# Reading a nanobody's interface with a bacterial DNA-binding protein

The surface this nanobody covers takes in parts of two helices, the loop between them and a stretch of loop just beyond. It belongs to a DNA-binding protein from Acidobacteriota, shown here as what may be a single domain.

Target: MNPAADWLKQAERDLAAASDSAANGHHEWAAFQAQQCAEKAVKALVQALHGTVLGHAITEILRGLPTSVPVPATLFDNAYELDKVYVMGCYRNEFASGWPADYFTEKTSRELFAHAKQVLEFCRSQIP

Starting nanobody: EVQLQASGGGFVQPGGSLRLSCAASGYTSSIKVMGWFRQAPGKEREFVSAINWNDSDITYYADSVKGRFTISRDNSKNTVYLQMNSLRAEDTATYYCAPSSLQVILPKEESYSYWGQGTQVTVSS

Predicted complex (target, then binder):
Amino acid sequence: MNPAADWLKQAERDLAAASDSAANGHHEWAAFQAQQCAEKAVKALVQALHGTVLGHAITEILRGLPTSVPVPATLFDNAYELDKVYVMGCYRNEFASGWPADYFTEKTSRELFAHAKQVLEFCRSQIP
Amino acid sequence: EVQLQASGGGFVQPGGSLRLSCAASGYTSSIKVMGWFRQAPGKEREFVSAINWNDSDITYYADSVKGRFTISRDNSKNTVYLQMNSLRAEDTATYYCAPSSLQVILPKEESYSYWGQGTQVTVSS
């Protein structure tokens, strides 16, 4: 059984959902969905390499890939920005008003969407 | 730095069982995964099984051993075990354990480091 295709489908659905959320002004949801897209994309790649993921940090998962997977340096920058979204979710009780809808803008969600798309495209390109 | 000691090998008849141990010492706080590999004479070292070091048990097995081998750990002893049942002649090899500090379990040698001496398993009539 090869679950990589299932993870990739889920990642694509999350990216579509991020686009919809951003279009409706729900930029905090778009940011979360972008991060989820990228996390599932790297899970798909690890599954295609016959491995398993142990954590949520996209940068750390990418760092763990074998040398046969030519991860571009810029992809680490994309992953770093998406990892901030996961961390913010974990620390949302540190914000004065709970989940911080006011901390995510249209510009932010657009940038995170682009980052997630880059991660997804790379992972798809490495999965036969 | 981490030191690993694999033990528990020996001679066994086909269909028999052995339990290997891999004791870790030194700087073990960096360990995320402990893996077992094996190498028969004239062959490349191949992945056998791996387990995450902490948290819930996350295990992975090579297809050739799935259903026959069980990996487990005892963190109070910094030790990982490989229970090998229904042994076959093709399981004859030197078995090595090695840690990984990566956030993934992969069946590739390059993901693991600090290889020990290994322990010999011989399955023969």

Residues are numbered sequentially along each chain, without an antibody numbering scheme. All structures and binding outcomes are computed, and none has been tested experimentally. Each variant is built on and compared with the best design so far, called the reference.

## I105S

The binder's I105, in CDR3, lies against target T52 and L54 and makes a backbone hydrogen bond with T52. Would serine be a step backward?

Result: Yes, predicted binding worsens sharply.

The model finds no reliable docked position. Serine could still make the backbone bond, so the missing hydrophobic side chain is the likely problem.

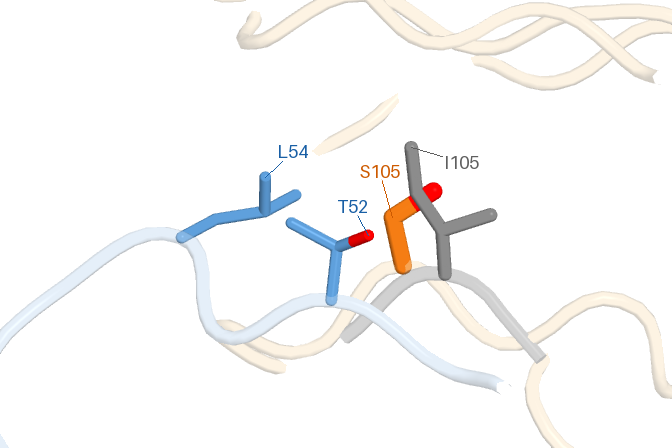
I105S beside target T52 and L54, with the old side chain gray, the new one orange and target residues blue. In every panel, a dashed line is a polar contact in that particular model; the text counts only contacts that most of the models share.

## K108F

The binder's K108, also in CDR3, has no lasting contact with the target. Is phenylalanine a good idea or a bad one?

Result: A good idea, as predicted affinity rises. This variant becomes the reference.

F108 settles against target L49 and P66, and the binder's framework residue Y60 gains contact with target G51. The ring probably covers a nonpolar patch that lysine leaves unused.

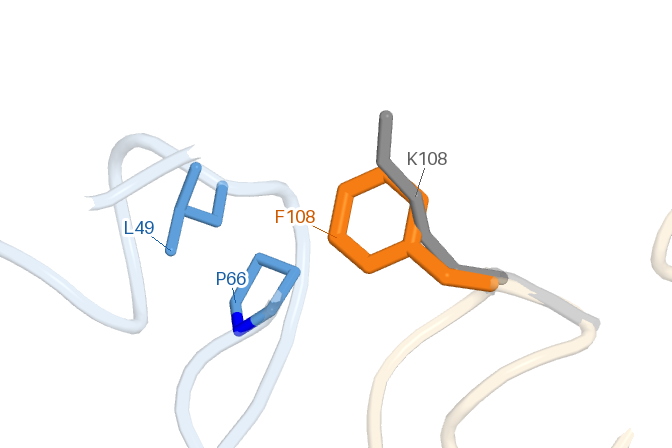
K108F with target L49 and P66.

## P107Y

The binder's P107 rests against target H50. With tyrosine there, how well does it bind?

Result: Probably far less well than before.

No convincing pose emerges. Tyrosine may be too bulky here, and removing proline may loosen CDR3.

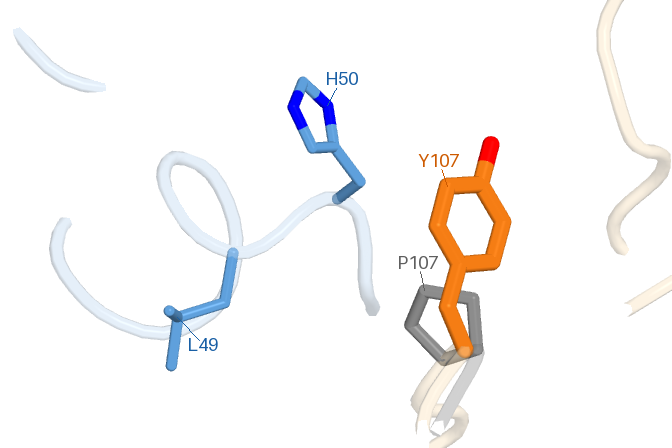
P107Y laid onto the reference pose, near target L49 and H50.

## Q103M

The binder's Q103 touches target E60 and forms a backbone hydrogen bond with target L54. Does methionine compromise recognition?

Result: No, predicted recognition improves, and Q103M joins K108F in the reference.

M103 keeps both interactions and also leans against L54. A flexible, nonpolar side chain plausibly suits that leucine better than a polar amide does.

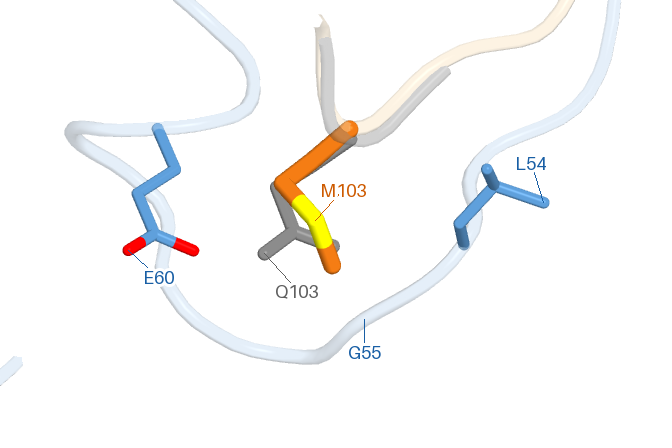
Q103M with target L54, G55 and E60.

## I58T and L102K

The binder's I58, in CDR2, contacts target L54, while its L102 meets target G64. Do threonine and lysine, respectively, improve complementarity?

Result: Yes, modelled binding improves. Both mutations carry forward.

T58 only grazes target T52 and L54, and K102 keeps the G64 contact. The contacts don't explain the gain, and neither mutation can be credited alone.

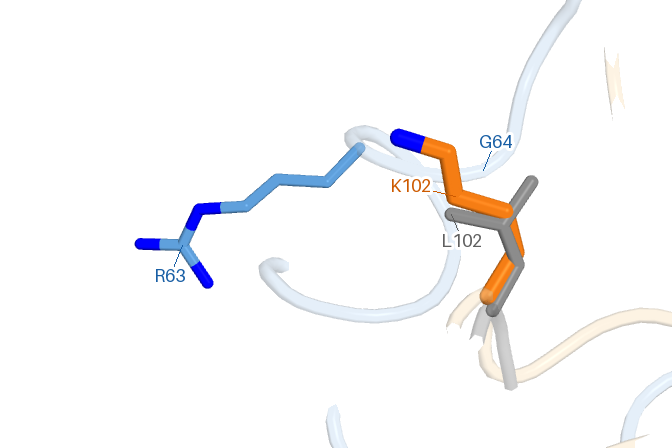
L102K with target R63 and G64.

## E110V

The binder's E110 sits against target P66 and hydrogen-bonds to target T67, including its backbone. Is valine bad news?

Result: Yes, predicted binding suffers badly.

V110 makes no persistent contact. Its side chain cannot form hydrogen bonds, so the loop around T67 probably loses an anchor.

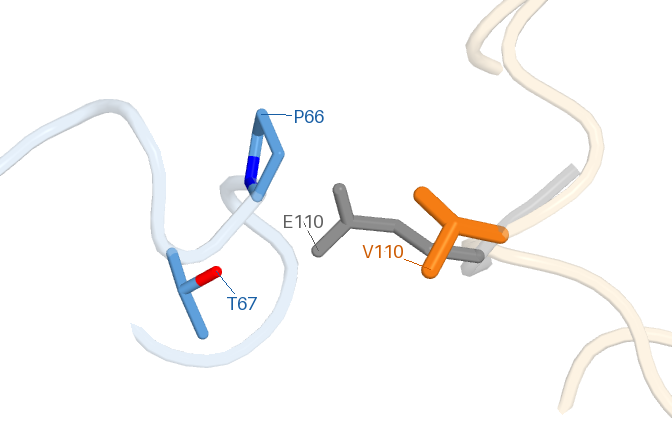
E110V with target P66 and T67.

## P107Y on the updated reference

The binder's P107 still touches target H50, but the reference now also carries Q103M, I58T and L102K. Would tyrosine be a step backward here?

Result: Yes, a long step backward in predicted binding.

Again the model cannot place the nanobody with confidence, suggesting a local problem that the intervening mutations do not relieve.

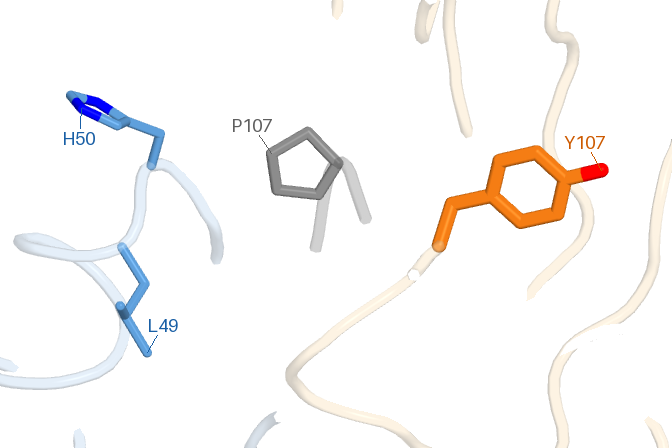
P107Y overlaid on the updated reference pose, near target L49 and H50.

## I105K

The binder's I105 lies across target T52 and L54, with its backbone bonded to T52. Lysine: good idea or bad?

Result: Bad, with a steep drop in expected binding.

As with serine, no dependable pose appears. A small polar residue and a long charged one both fare poorly, which points to a need for hydrophobic packing.

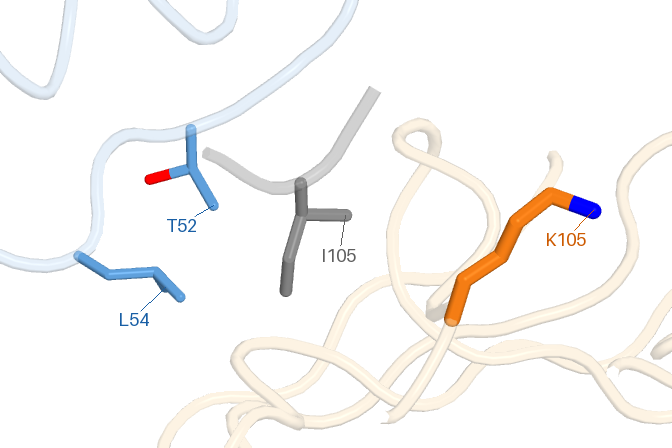
I105K placed on the reference pose, beside target T52 and L54.

## V104L

The binder's V104 nestles among target V53, I61 and G64. After a change to leucine, how well does it bind?

Result: Probably less well than before.

L104 retains I61 and G64 but loses V53. Both side chains are hydrophobic, so shape likely matters, with compact valine fitting more closely.

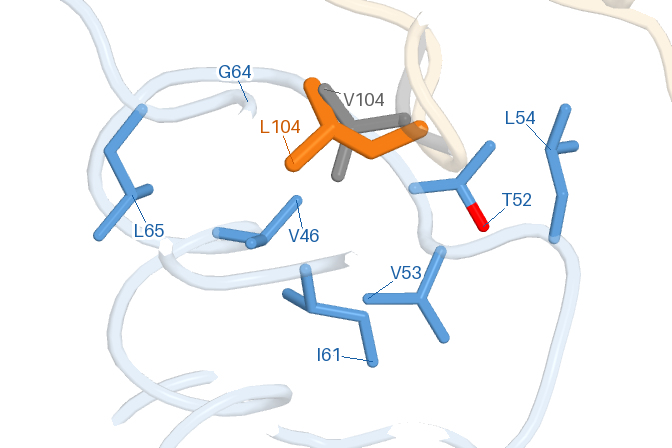
V104L among target V46, V53, I61, G64 and their neighbors.

## E110K

The binder's E110 touches target P66 and hydrogen-bonds to target T67. Does reversing its charge with lysine compromise recognition?

Result: Yes, predicted recognition weakens, though less than with valine.

K110 finds no stable partner. Like valine, its side chain cannot accept hydrogen bonds, which may be what T67 needs.

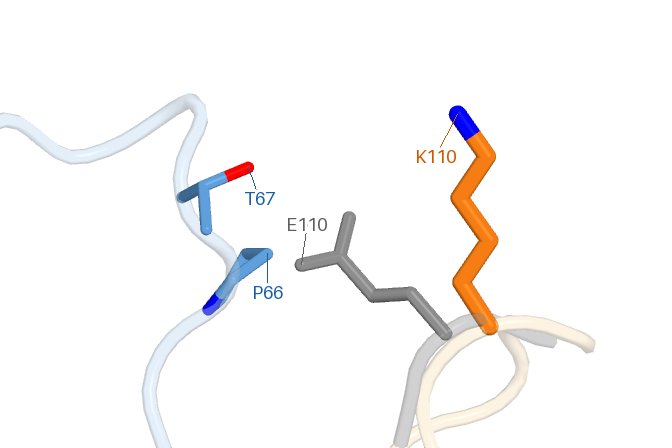
E110K with target P66 and T67.

## F108A and E110D

The binder's F108 covers target L49 and P66, and its E110 engages P66 and T67. Do the smaller alanine and aspartate improve complementarity?

Result: No, computed binding is much worse.

A108 falls out of contact, D110 only brushes P66 and T67, and the binder's L106 loses its contact with target L49. Both replacements may be too short, though their effects cannot be separated.

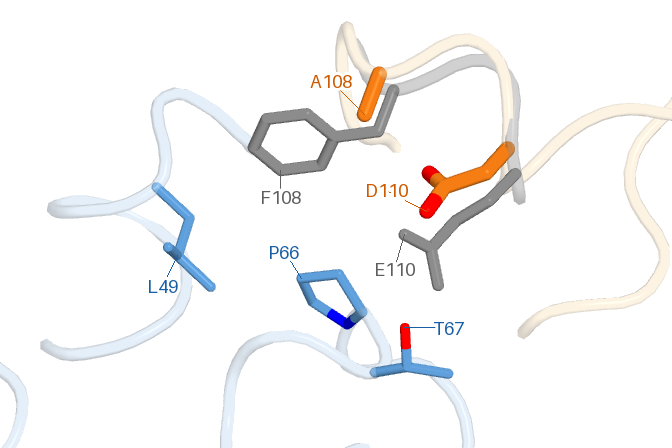
F108A and E110D with target L49, P66 and T67.

## M103Q

The binder's M103 touches target L54 and E60 and shares a backbone hydrogen bond with L54. Is restoring glutamine bad news?

Result: Yes, expected binding suffers.

Q103 keeps the backbone bond and the E60 contact but no longer nestles against L54. This mirrors Q103M and supports the idea that methionine helps by covering that leucine.

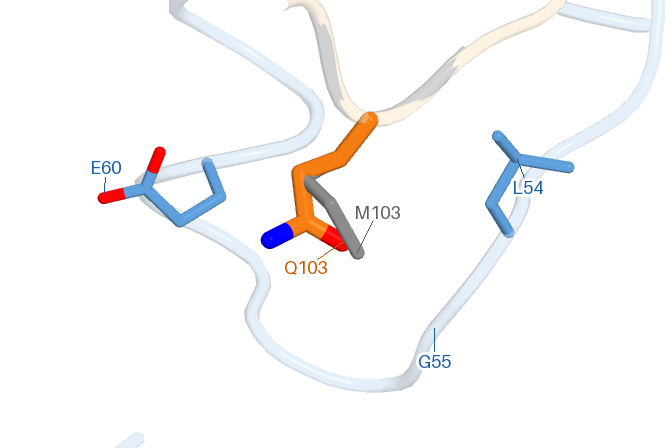
M103Q with target L54, G55 and E60.

## M103Y and P107K

The binder's M103 meets target L54 and E60, and its P107 meets target H50. Would tyrosine at 103 and lysine at 107 be a step backward?

Result: Yes, modelled binding worsens.

Y103 preserves methionine's interactions, but K107 has no consistent contact and the binder's V104 loses target V53. Either mutation could be responsible.

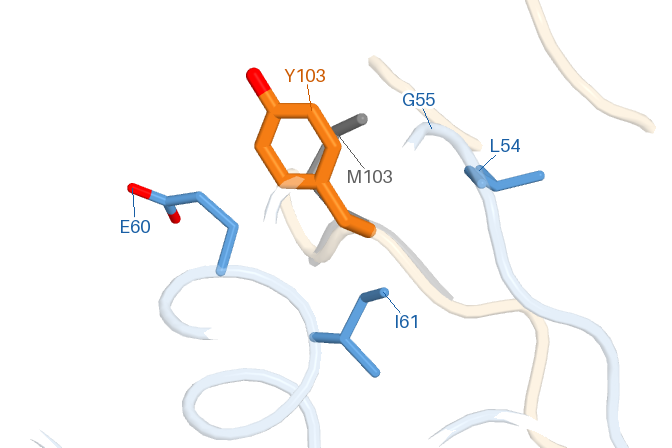
M103Y with target L54, G55, E60 and I61.

## F108H

The binder's F108 rests on target L49 and P66. Is histidine, another ring, a good idea or a bad one?

Result: A bad one, as predicted binding drops.

H108 holds neither contact. Alongside lysine and alanine, this suggests that the patch favors a side chain that is both large and nonpolar.

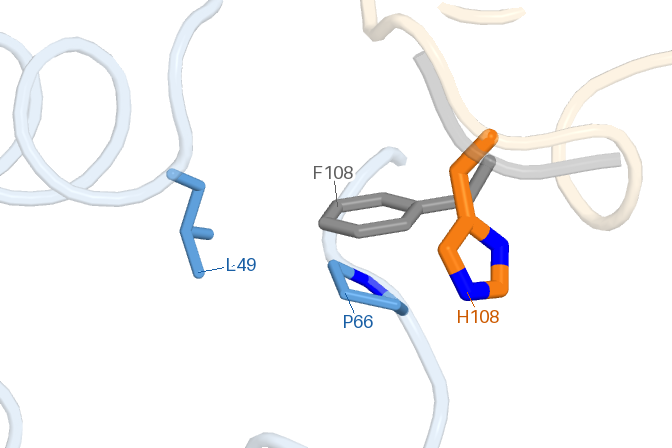
F108H with target L49 and P66.

## K32Y and L106V

The binder's K32, in CDR1, skims target L54, and its L106 presses against target L49. With tyrosine at 32 and valine at 106, how well does it bind?

Result: Probably much less well than before.

Y32 still only skims L54. V106 loses L49 and just grazes target V46, G51 and G64, while the binder's M103 loses its packing against L54. Valine's shorter reach is a plausible cause, but the tyrosine may contribute.

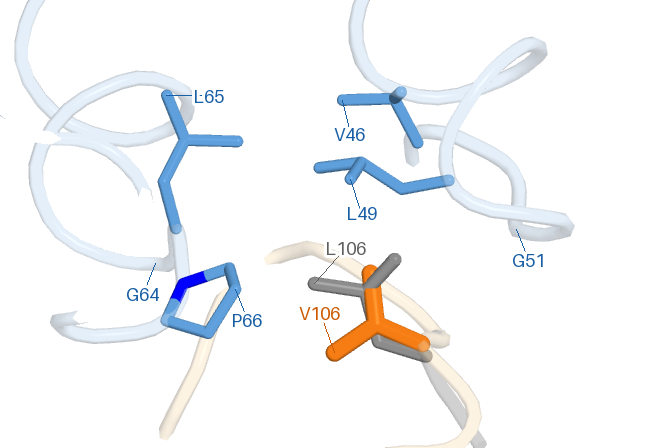
L106V with target V46, L49, G51, G64, L65 and P66.

## N52L

The binder's N52, in CDR2, touches target L54. Does leucine compromise recognition?

Result: Yes, predicted recognition is severely compromised.

L52 still meets L54, but the binder's Y60 loses its hydrogen bond to the backbone of target H50 and its contacts with H50 and G51. Asparagine may help hold CDR2 and the adjoining framework in position.

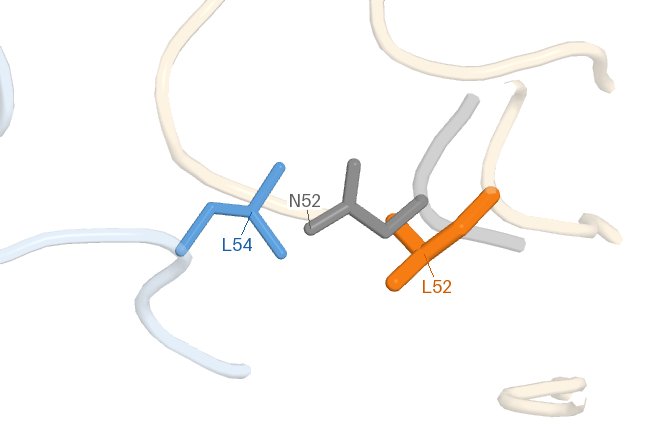
N52L beside target L54.

## The best design

The final reference carries I58T, L102K, Q103M and K108F. It is predicted to bind far better than the starting nanobody, with a confidently modelled interface.

Final nanobody: EVQLQASGGGFVQPGGSLRLSCAASGYTSSIKVMGWFRQAPGKEREFVSAINWNDSDTTYYADSVKGRFTISRDNSKNTVYLQMNSLRAEDTATYYCAPSSKMVILPFEESYSYWGQGTQVTVSS

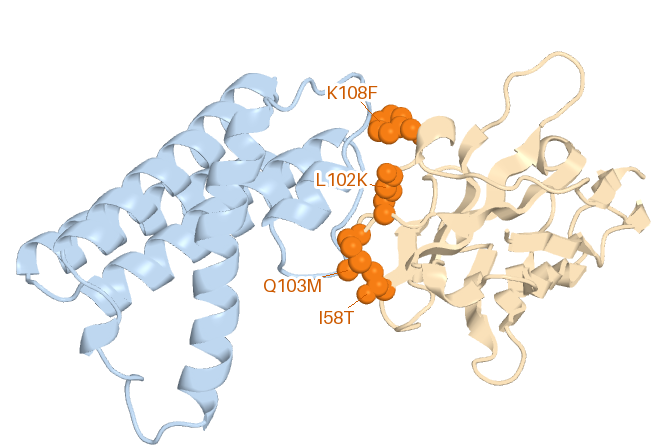
The final complex, with the target pale blue, the binder pale orange and the changed side chains as orange spheres.

## What this target wants

The predictions favor a largely hydrophobic CDR3 whose backbone pairs with target T52 and L54. On the binder, that means methionine at 103 against target L54, compact valine at 104 among V53, I61 and G64, and isoleucine at 105 over T52 and L54. Proline at 107 suits target H50, and phenylalanine at 108 covers L49 and P66. Leucine at 106 also appears useful against L49, though it is never changed alone.

The favored polar anchors are the binder's E110, reaching target T67, and Y60, bonded to the backbone of target H50 and apparently supported by the binder's N52. T58 and K102 are favored as a pair.

The models argue against polar or charged residues at 105 and 108, tyrosine at 107, leucine at 52 or 104, and losing the hydrogen bonds at 110. Added hydrophobicity appears to help only where the side chain fits and leaves its neighbors' contacts intact.